Mutating a nanobody against a bacterial DUF4911 protein

The target is a DUF4911 domain-containing protein from bacteria, possibly just one domain of it: MREIKARIILLKLPVPKIGLFTALMDGSGRNAVVRTKEKKKDLVYVIATPDTYERTLEVLNYIKRHIPELEILGEVSSEELDIG

The starting binder is a nanobody, numbered sequentially along its chain: DVQLVESGGGSVQAGGSLRLSCAASGKTSRIYVMGWFRQAPGKEREGVAAGNTRDGSTYYADSVKGRFTVSLDNAENTVYLQMNSLKPEDTALYYCAAAPLNLNPRYFDRAINYWGQGTQVTVSS

Predicted complex (target, then binder):
């Protein structure tokens, strides 16, 4: 039986825009969990499941139209997450 | 739901030129970045060049910078790779690839969902 693994996308955007970004993600159906390293940091992780991954990409592409400063840095492994 | 077909590979002498083409078909509106990878025998597949279909930005591996040019024809959903000043170390199977994520082409290797079957480029000394 295949294990379900998170699909994680790393983003960079200005700290003042994180609130707008989160609101747009929530308004798009909450297909993924949004997490920052620290409140002051401009790095954001978007954590999706295999089932929500494709929709999450569509939402990110849409949000980039509204937040041009959003830089999508691509998919990263769970081992690259530094939560501590 | 997206198919990529490469063409233009072949054999040339060192110092020569080749132009590769890759046409996308199917759900092409999902494509944001297109580009090229290559794999030489016994080596890992490596990124060569990529372009963003929406803003026209590009990225090149250091080993090909100044010699290779990636270009996009959005009307035809086609990416090209113009390869000039070819060297024997450019010999490889060249793959077209595409990403459904609107990212800077420098991160293209982190977003690929679609691959072509590859076209052989052979550069003899």
């Amino acid at each position: 039986m295949r294990e379900i693994k998170a699909r994680i996308i790393l983003l960079k955007l200005p700290v003042p825009k994180i609130g707008l970004f989160t609101a747009l993600m929530d308004g798009s159906g909450r297909n993924a969990v949004v997490r920052t390293k620290e409140k002051k940091k401009d790095l954001v992780y978007v954590i999706a499941t295999p089932d929500t991954y494709e929709r999450t990409l569509e939402v990110l592409n849409y949000i980039k139209r509204h937040i041009p400063e959003l830089e999508i840095l691509g998919e990263v492994s769970s081992e690259e997450l530094d939560i501590g | 739901d997206v198919q990529l077909v490469e063409s233009g590979g072949g054999s040339v002498q060192a110092g020569g030129s080749l132009r590769l083409s890759c046409a996308a078909s199917g759900k092409t509106s999902r494509i944001y970045v297109m580009g090229w990878f290559r794999q030489a025998p016994g080596k890992e597949r490596e990124g060569v060049a990529a372009g963003n279909t929406r803003d026209g930005s590009t990225y090149y591996a250091d080993s090909v910078k100044g010699r290779f040019t990636v270009s996009l024809d959005n009307a035809e959903n086609t990416v090209y790779l113009q390869m000039n000043s070819l060297k024997p170390e450019d010999t490889a199977l060249y793959y077209c690839a595409a990403a459904p994520l609107n990212l800077n082409p420098r991160y293209f290797d982190r977003a690929i969902n679609y691959w072509g079957q590859g076209t052989q480029v052979t550069v003899s000394s």

All structures here are computed, and so is every verdict on whether binding strengthens, weakens or holds steady.

How does N102->D, in the binder's CDR3 loop, affect the thermodynamic favourability of binding? Prediction: it goes up, by a lot. Both asparagine and aspartate hydrogen-bond through their backbone to the target's N61 and rest against its K64. Aspartate keeps nearly the same shape but adds a negative charge, which plausibly suits the neighbouring lysine, though no salt bridge appears. The binder's P100 also picks up contact with the target's L57. This mutant becomes the template, the best design so far, on which further mutations are made and against which they are judged.

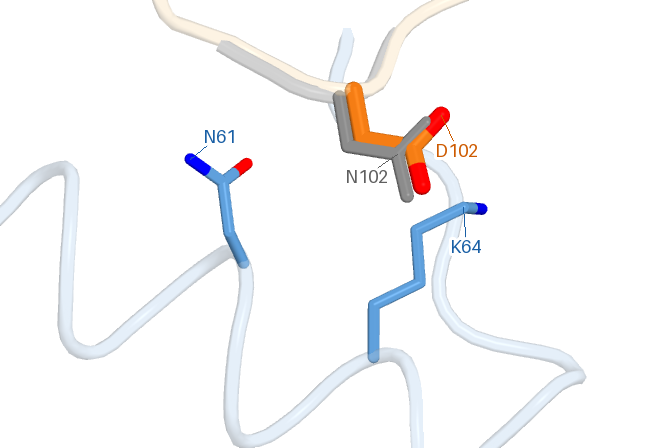
N102->D beside the target's N61 and K64, with the old side chain in gray, the new one in orange and target residues in blue. Here and below, any dashes link polar atoms that lie close in one sampled model; only those that persist from model to model count as bonds in the text.

Is L101->A + L103->V expected to increase affinity for the target? Prediction: no, a decrease is expected. In the template, both CDR3 leucines touch the target's I72, and L101 also meets L57 on a target helix. Alanine keeps L57 but no longer reaches I72, while valine holds its contact. The binder's R54 also ends up near the target's similarly charged K64. Shorter side chains probably bury less of this greasy patch, and the template keeps its leucines.

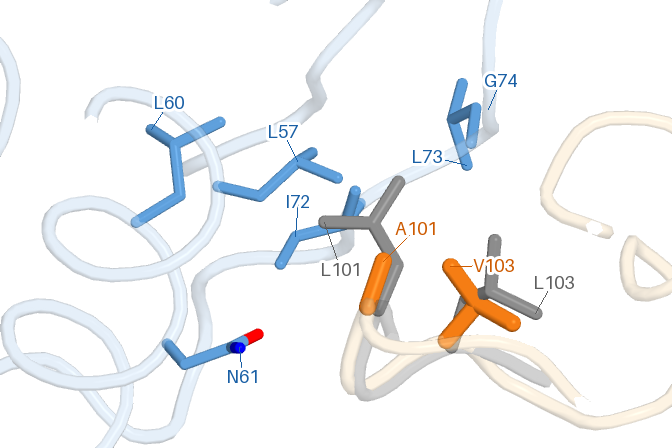
L101->A + L103->V near the target's L57, L60 and I72.

Does D109->H + N113->H, also in CDR3, give better affinity than the template has? Prediction: yes, better affinity. N113 only grazes the target's Y53 and L57, whereas the histidine ring lies against both. Position 109 makes no lasting contact with either side chain. Nearby, the binder's R110 gains a hydrogen bond to the backbone of the target's L73 and a contact with its V76. The fit at 113 is a tempting explanation, but the two mutations are not separated. Both join the template.

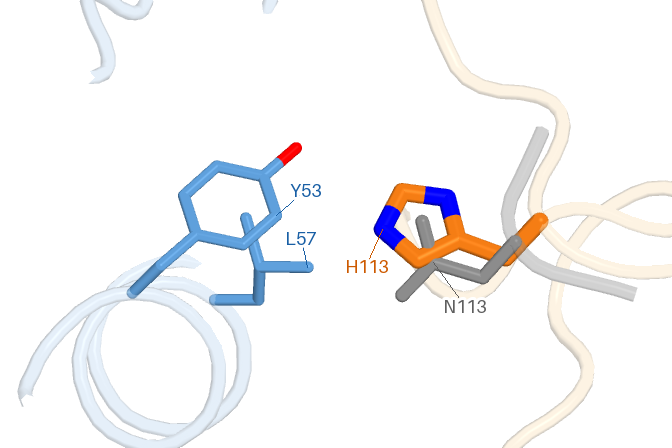
N113->H beside the target's Y53 and L57.

Would L101->Y + D102->E make the binder better? Prediction: probably not; it looks far worse. No reliable bound structure emerges, so there are no new contacts to inspect. Both side chains grow, one where leucine meets the target's L57 and I72, the other where aspartate meets N61 and K64. Crowding is a reasonable guess, and the pair is dropped.

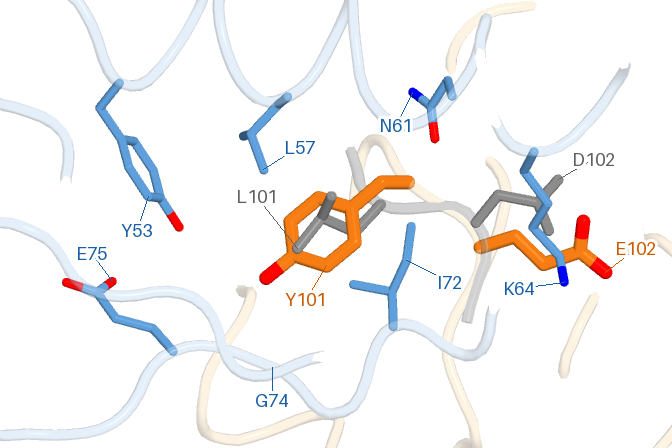
L101->Y + D102->E among the target's L57, N61, K64 and I72.

What does L101->P + L103->Y do to the favourability of binding? Prediction: it goes down steeply. This mutant cannot be placed on the target with confidence. Proline restricts the backbone and tyrosine brings a broad ring, so either could disturb the way the leucines sit on the target's I72. Neither is kept.

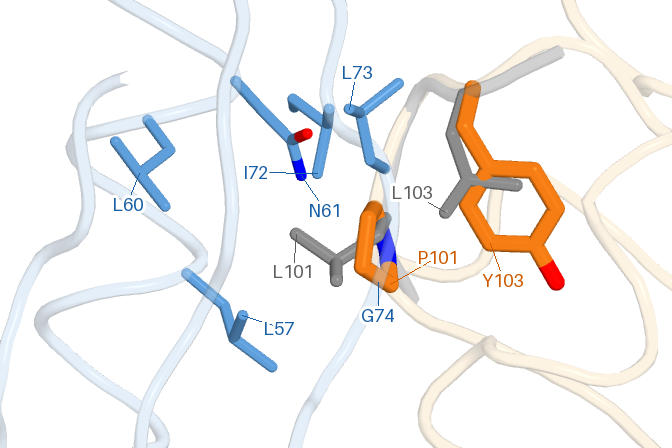
L101->P + L103->Y near the target's L57, L60 and I72.

Should we expect D102->P + H113->N to increase affinity? Prediction: no, a large decrease is expected. The binding mode becomes uncertain. Proline removes the charge beside the target's K64 and constrains the backbone that bonds to N61, while asparagine gives up the ring against Y53 and L57. Earlier designs dock with N113, which casts more suspicion on the proline without isolating it. The template stands.

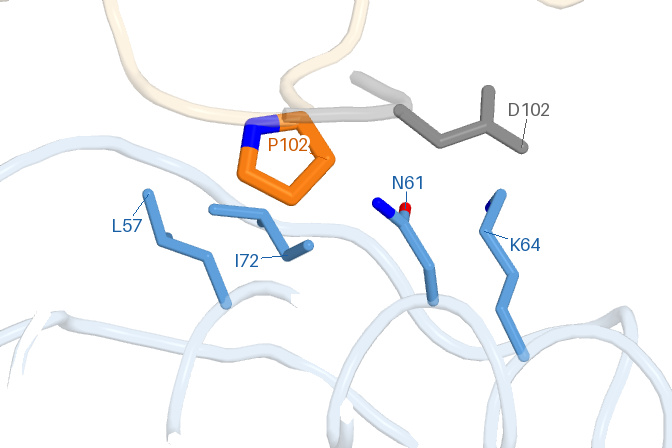
D102->P near the target's L57, N61 and K64.

Does L101->N + L103->D improve on the template's affinity? Prediction: no, much poorer affinity. No dependable complex is found. These side chains are roughly leucine-sized, but one is polar and the other charged. Burying them against the target's L57 and I72 would mean shedding water with little in return, a likely reason for the result. The leucines stay.

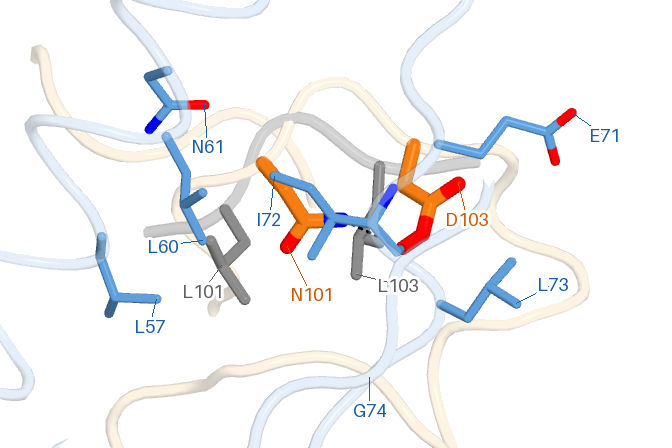
L101->N + L103->D near the target's L57, L60 and I72.

Would R30->K + L101->Y make a better binder? Prediction: probably not; it looks much worse. In CDR1, lysine preserves arginine's salt bridge with the target's E54. Tyrosine keeps the contacts with the target's L57 and I72, reaches I9 and hydrogen-bonds to Y53. The binder's H113 also bonds to Y53, and its D102 settles against N61. On the other hand, the binder's R110 loses its bond to the target's L73, and its R54 approaches the positive K64. The contacts do not clearly explain so large a drop, though the ring may shift the loop. The mutant is set aside.

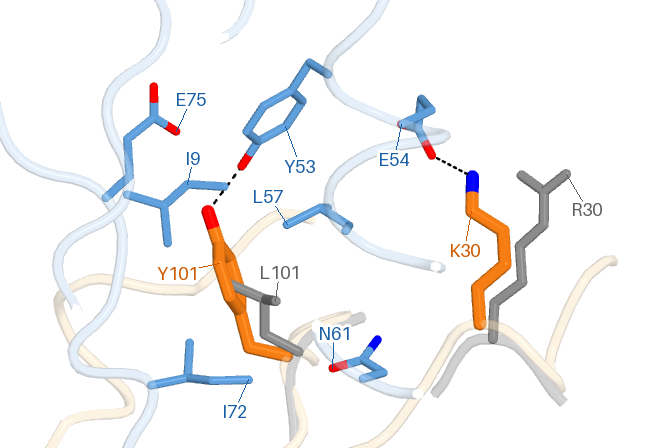
L101->Y + R30->K with the target's I9, Y53, E54, L57 and I72.

How is the favourability of binding affected by L101->I + Y107->F? Prediction: it goes down. Isoleucine touches the target's L57 and I72 as leucine does, and phenylalanine, in CDR3, touches L73 as tyrosine does. With the same partners throughout, the contacts offer no explanation. The altered branching or the missing hydroxyl could matter, and the template takes neither mutation.

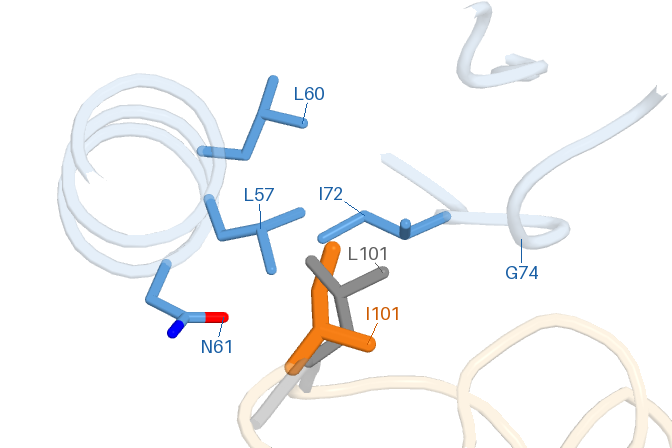
L101->I near the target's L57, L60 and I72.

Is I112->V expected to increase affinity? Prediction: no, essentially no change is expected. This CDR3 position has no steady contact with the target before or after, so trimming one carbon plausibly matters little. The template retains isoleucine.

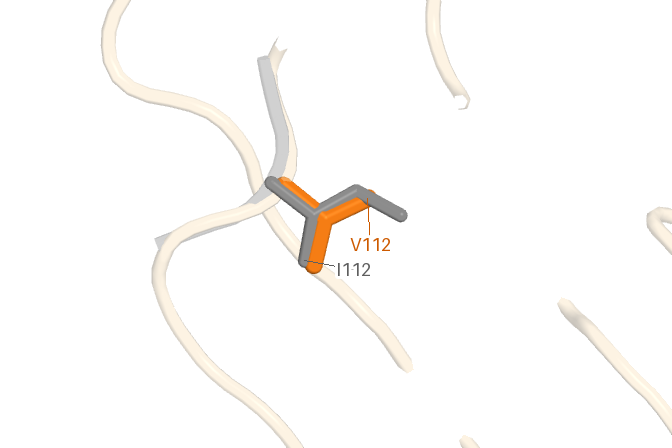
I112->V, with no target residue close enough to be drawn.

Does R110->Y give better affinity than the template has? Prediction: no, poorer affinity. The binder's R110 lies along a target strand, pairing backbone to backbone with E75, touching G74 and V76, and hydrogen-bonding to the backbone of L73. Tyrosine keeps E75 and G74 but loses the other two. A new hydrogen bond from the binder's H113 to the target's Y53 evidently does not compensate. Arginine's long, flexible side chain seems to suit this surface better than a ring, and it stays.

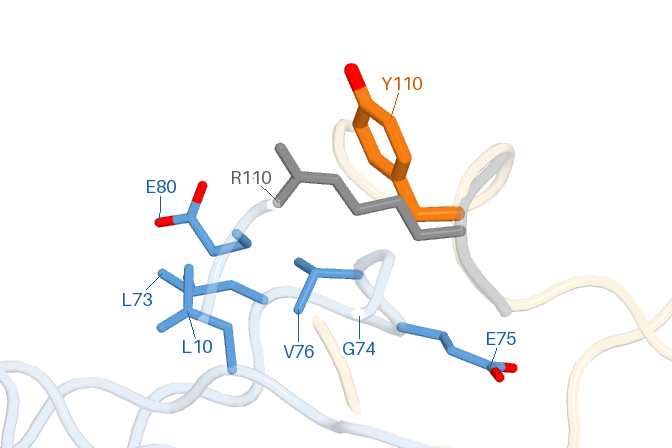
R110->Y along the target's L73, G74, E75 and V76.

Would D102->E + R110->F improve the binder? Prediction: probably not; it looks far worse. The mutant has no trustworthy bound arrangement. Glutamate keeps the charge near the target's K64 but holds it farther out, and phenylalanine lacks arginine's hydrogen-bonding tip. Both mutants carrying E102 fare this way, which hints that length matters, although each has another mutation too. The template is unchanged.

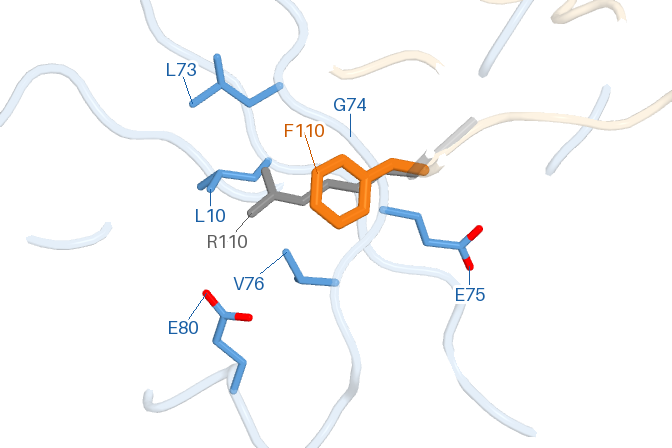
R110->F beside the target's L73, G74, E75 and V76.

What happens to the favourability of binding with Y107->M + R110->L? Prediction: it goes down sharply. Methionine still touches the target's L73. Leucine, like tyrosine at 110, keeps G74 and the backbone pairing with E75 while losing V76 and the bond to L73. Giving up the aromatic ring at 107 may add to the cost, but the shares cannot be told apart. Both mutations are discarded.

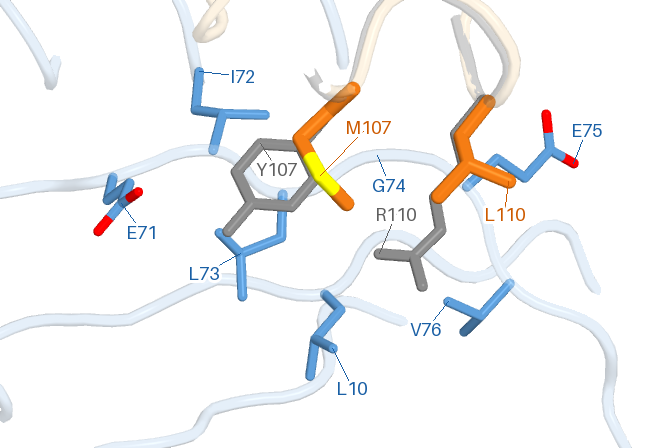
R110->L + Y107->M along the target's I72, L73, G74, E75 and V76.

Is A99->S + P100->A, early in CDR3, expected to increase affinity? Prediction: yes, an increase is expected. Position 99 stays out of steady contact, and alanine at 100 keeps proline's backbone hydrogen bond to the target's N61. The binder's H113 gains a hydrogen bond to the target's Y53, while its R30 loses the salt bridge with E54 and its R110 loses the bond to L73. That trade does not obviously explain a gain; perhaps the loop settles more comfortably without proline. The pair enters the template together.

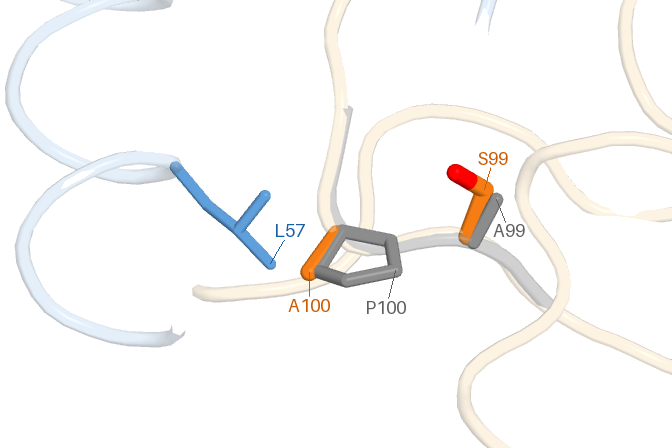
P100->A + A99->S near the target's L57.

Does L101->W give better affinity than this template has? Prediction: no, much poorer affinity. Leucine now touches the target's L57, L60 and I72. Tryptophan keeps these and spreads onto I9, Y53 and G74, and the binder's R30 regains its salt bridge with E54. As a lone mutation, this shows that touching more of the target need not mean fitting it better. The ring is probably too bulky for the site, and leucine remains.

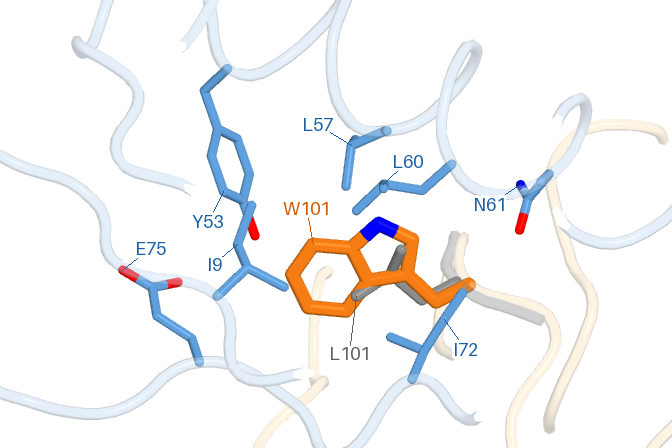
L101->W among the target's I9, Y53, L57, L60 and I72.

Would L103->R make the binder better? Prediction: probably not; it looks far worse. Arginine still touches the target's I72, but brings a charge to a hydrophobic partner. The binder's L101 slips off the target's L60 and its R110 off V76, suggesting that the whole loop is disturbed. The binder's D102 gains contact with N61 and the salt bridge from R30 to the target's E54 returns, apparently to little benefit. The template keeps L103.

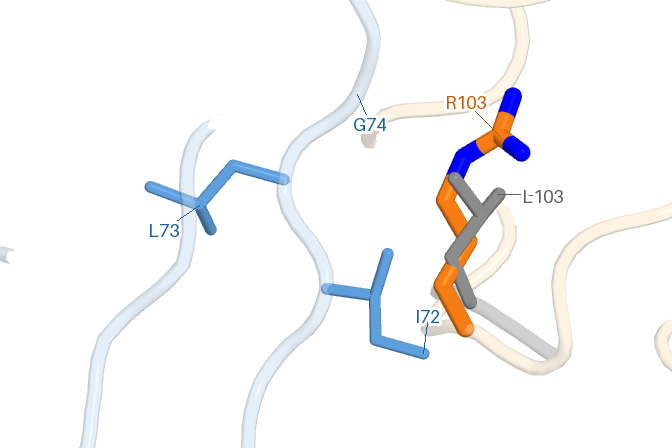
L103->R beside the target's I72, L73 and G74.

How does D102->G + R110->K affect the favourability of binding? Prediction: it goes down. Glycine keeps the backbone bond to the target's N61 but has no side chain to meet K64. Lysine keeps G74 and E75, loses V76 and forms a salt bridge with the target's E80. The binder's R30 again pairs with E54, and its L101 reaches I9. The lost K64 and V76 contacts may outweigh these additions, and neither mutation is adopted.

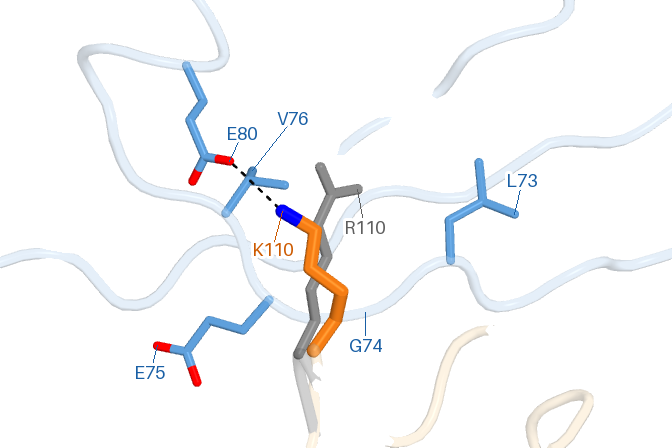
R110->K near the target's G74, E75, V76 and E80.

The best design overall carries A99->S + P100->A + N102->D + D109->H + N113->H. It has a confidently modelled interface and is predicted to bind far better than the starting nanobody. Its sequence is: DVQLVESGGGSVQAGGSLRLSCAASGKTSRIYVMGWFRQAPGKEREGVAAGNTRDGSTYYADSVKGRFTVSLDNAENTVYLQMNSLKPEDTALYYCAASALDLNPRYFHRAIHYWGQGTQVTVSS

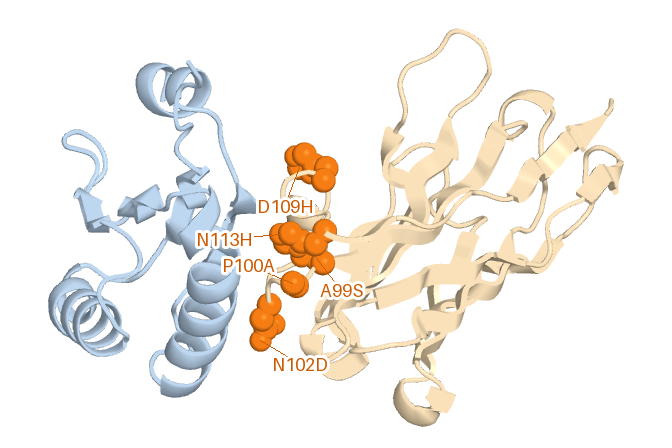
The whole final complex, with the target in pale blue, the binder in pale orange and the side chains that differ from the start as orange spheres.

For this target, the predictions favor a CDR3 that spans a helix and the neighbouring strand. They favor leucine at binder position 101, against the target's L57, L60 and I72, and another at 103, against I72. Aspartate is preferred at 102, beside the target's K64, and is the only gain traced to a single mutation. The binder's backbone at 100 and 102 hydrogen-bonds to the target's N61, which also meets the binder's Y32. Along the strand, the favored binder residues are Y107 on the target's L73 and R110 across G74, E75 and V76. The binder's H113 covers the target's Y53 and L57, though its benefit is seen only alongside H109, just as A100's is seen only alongside S99.

The predictions argue against a bulky ring at binder position 101, a charge at 103 and replacing R110. From paired mutations, they also caution against shrinking the leucines, making them polar, putting proline at 101 or 102, or lengthening D102. Extra contacts and salt bridges at the edge of the site appear to be worth less than a good fit at its hydrophobic centre.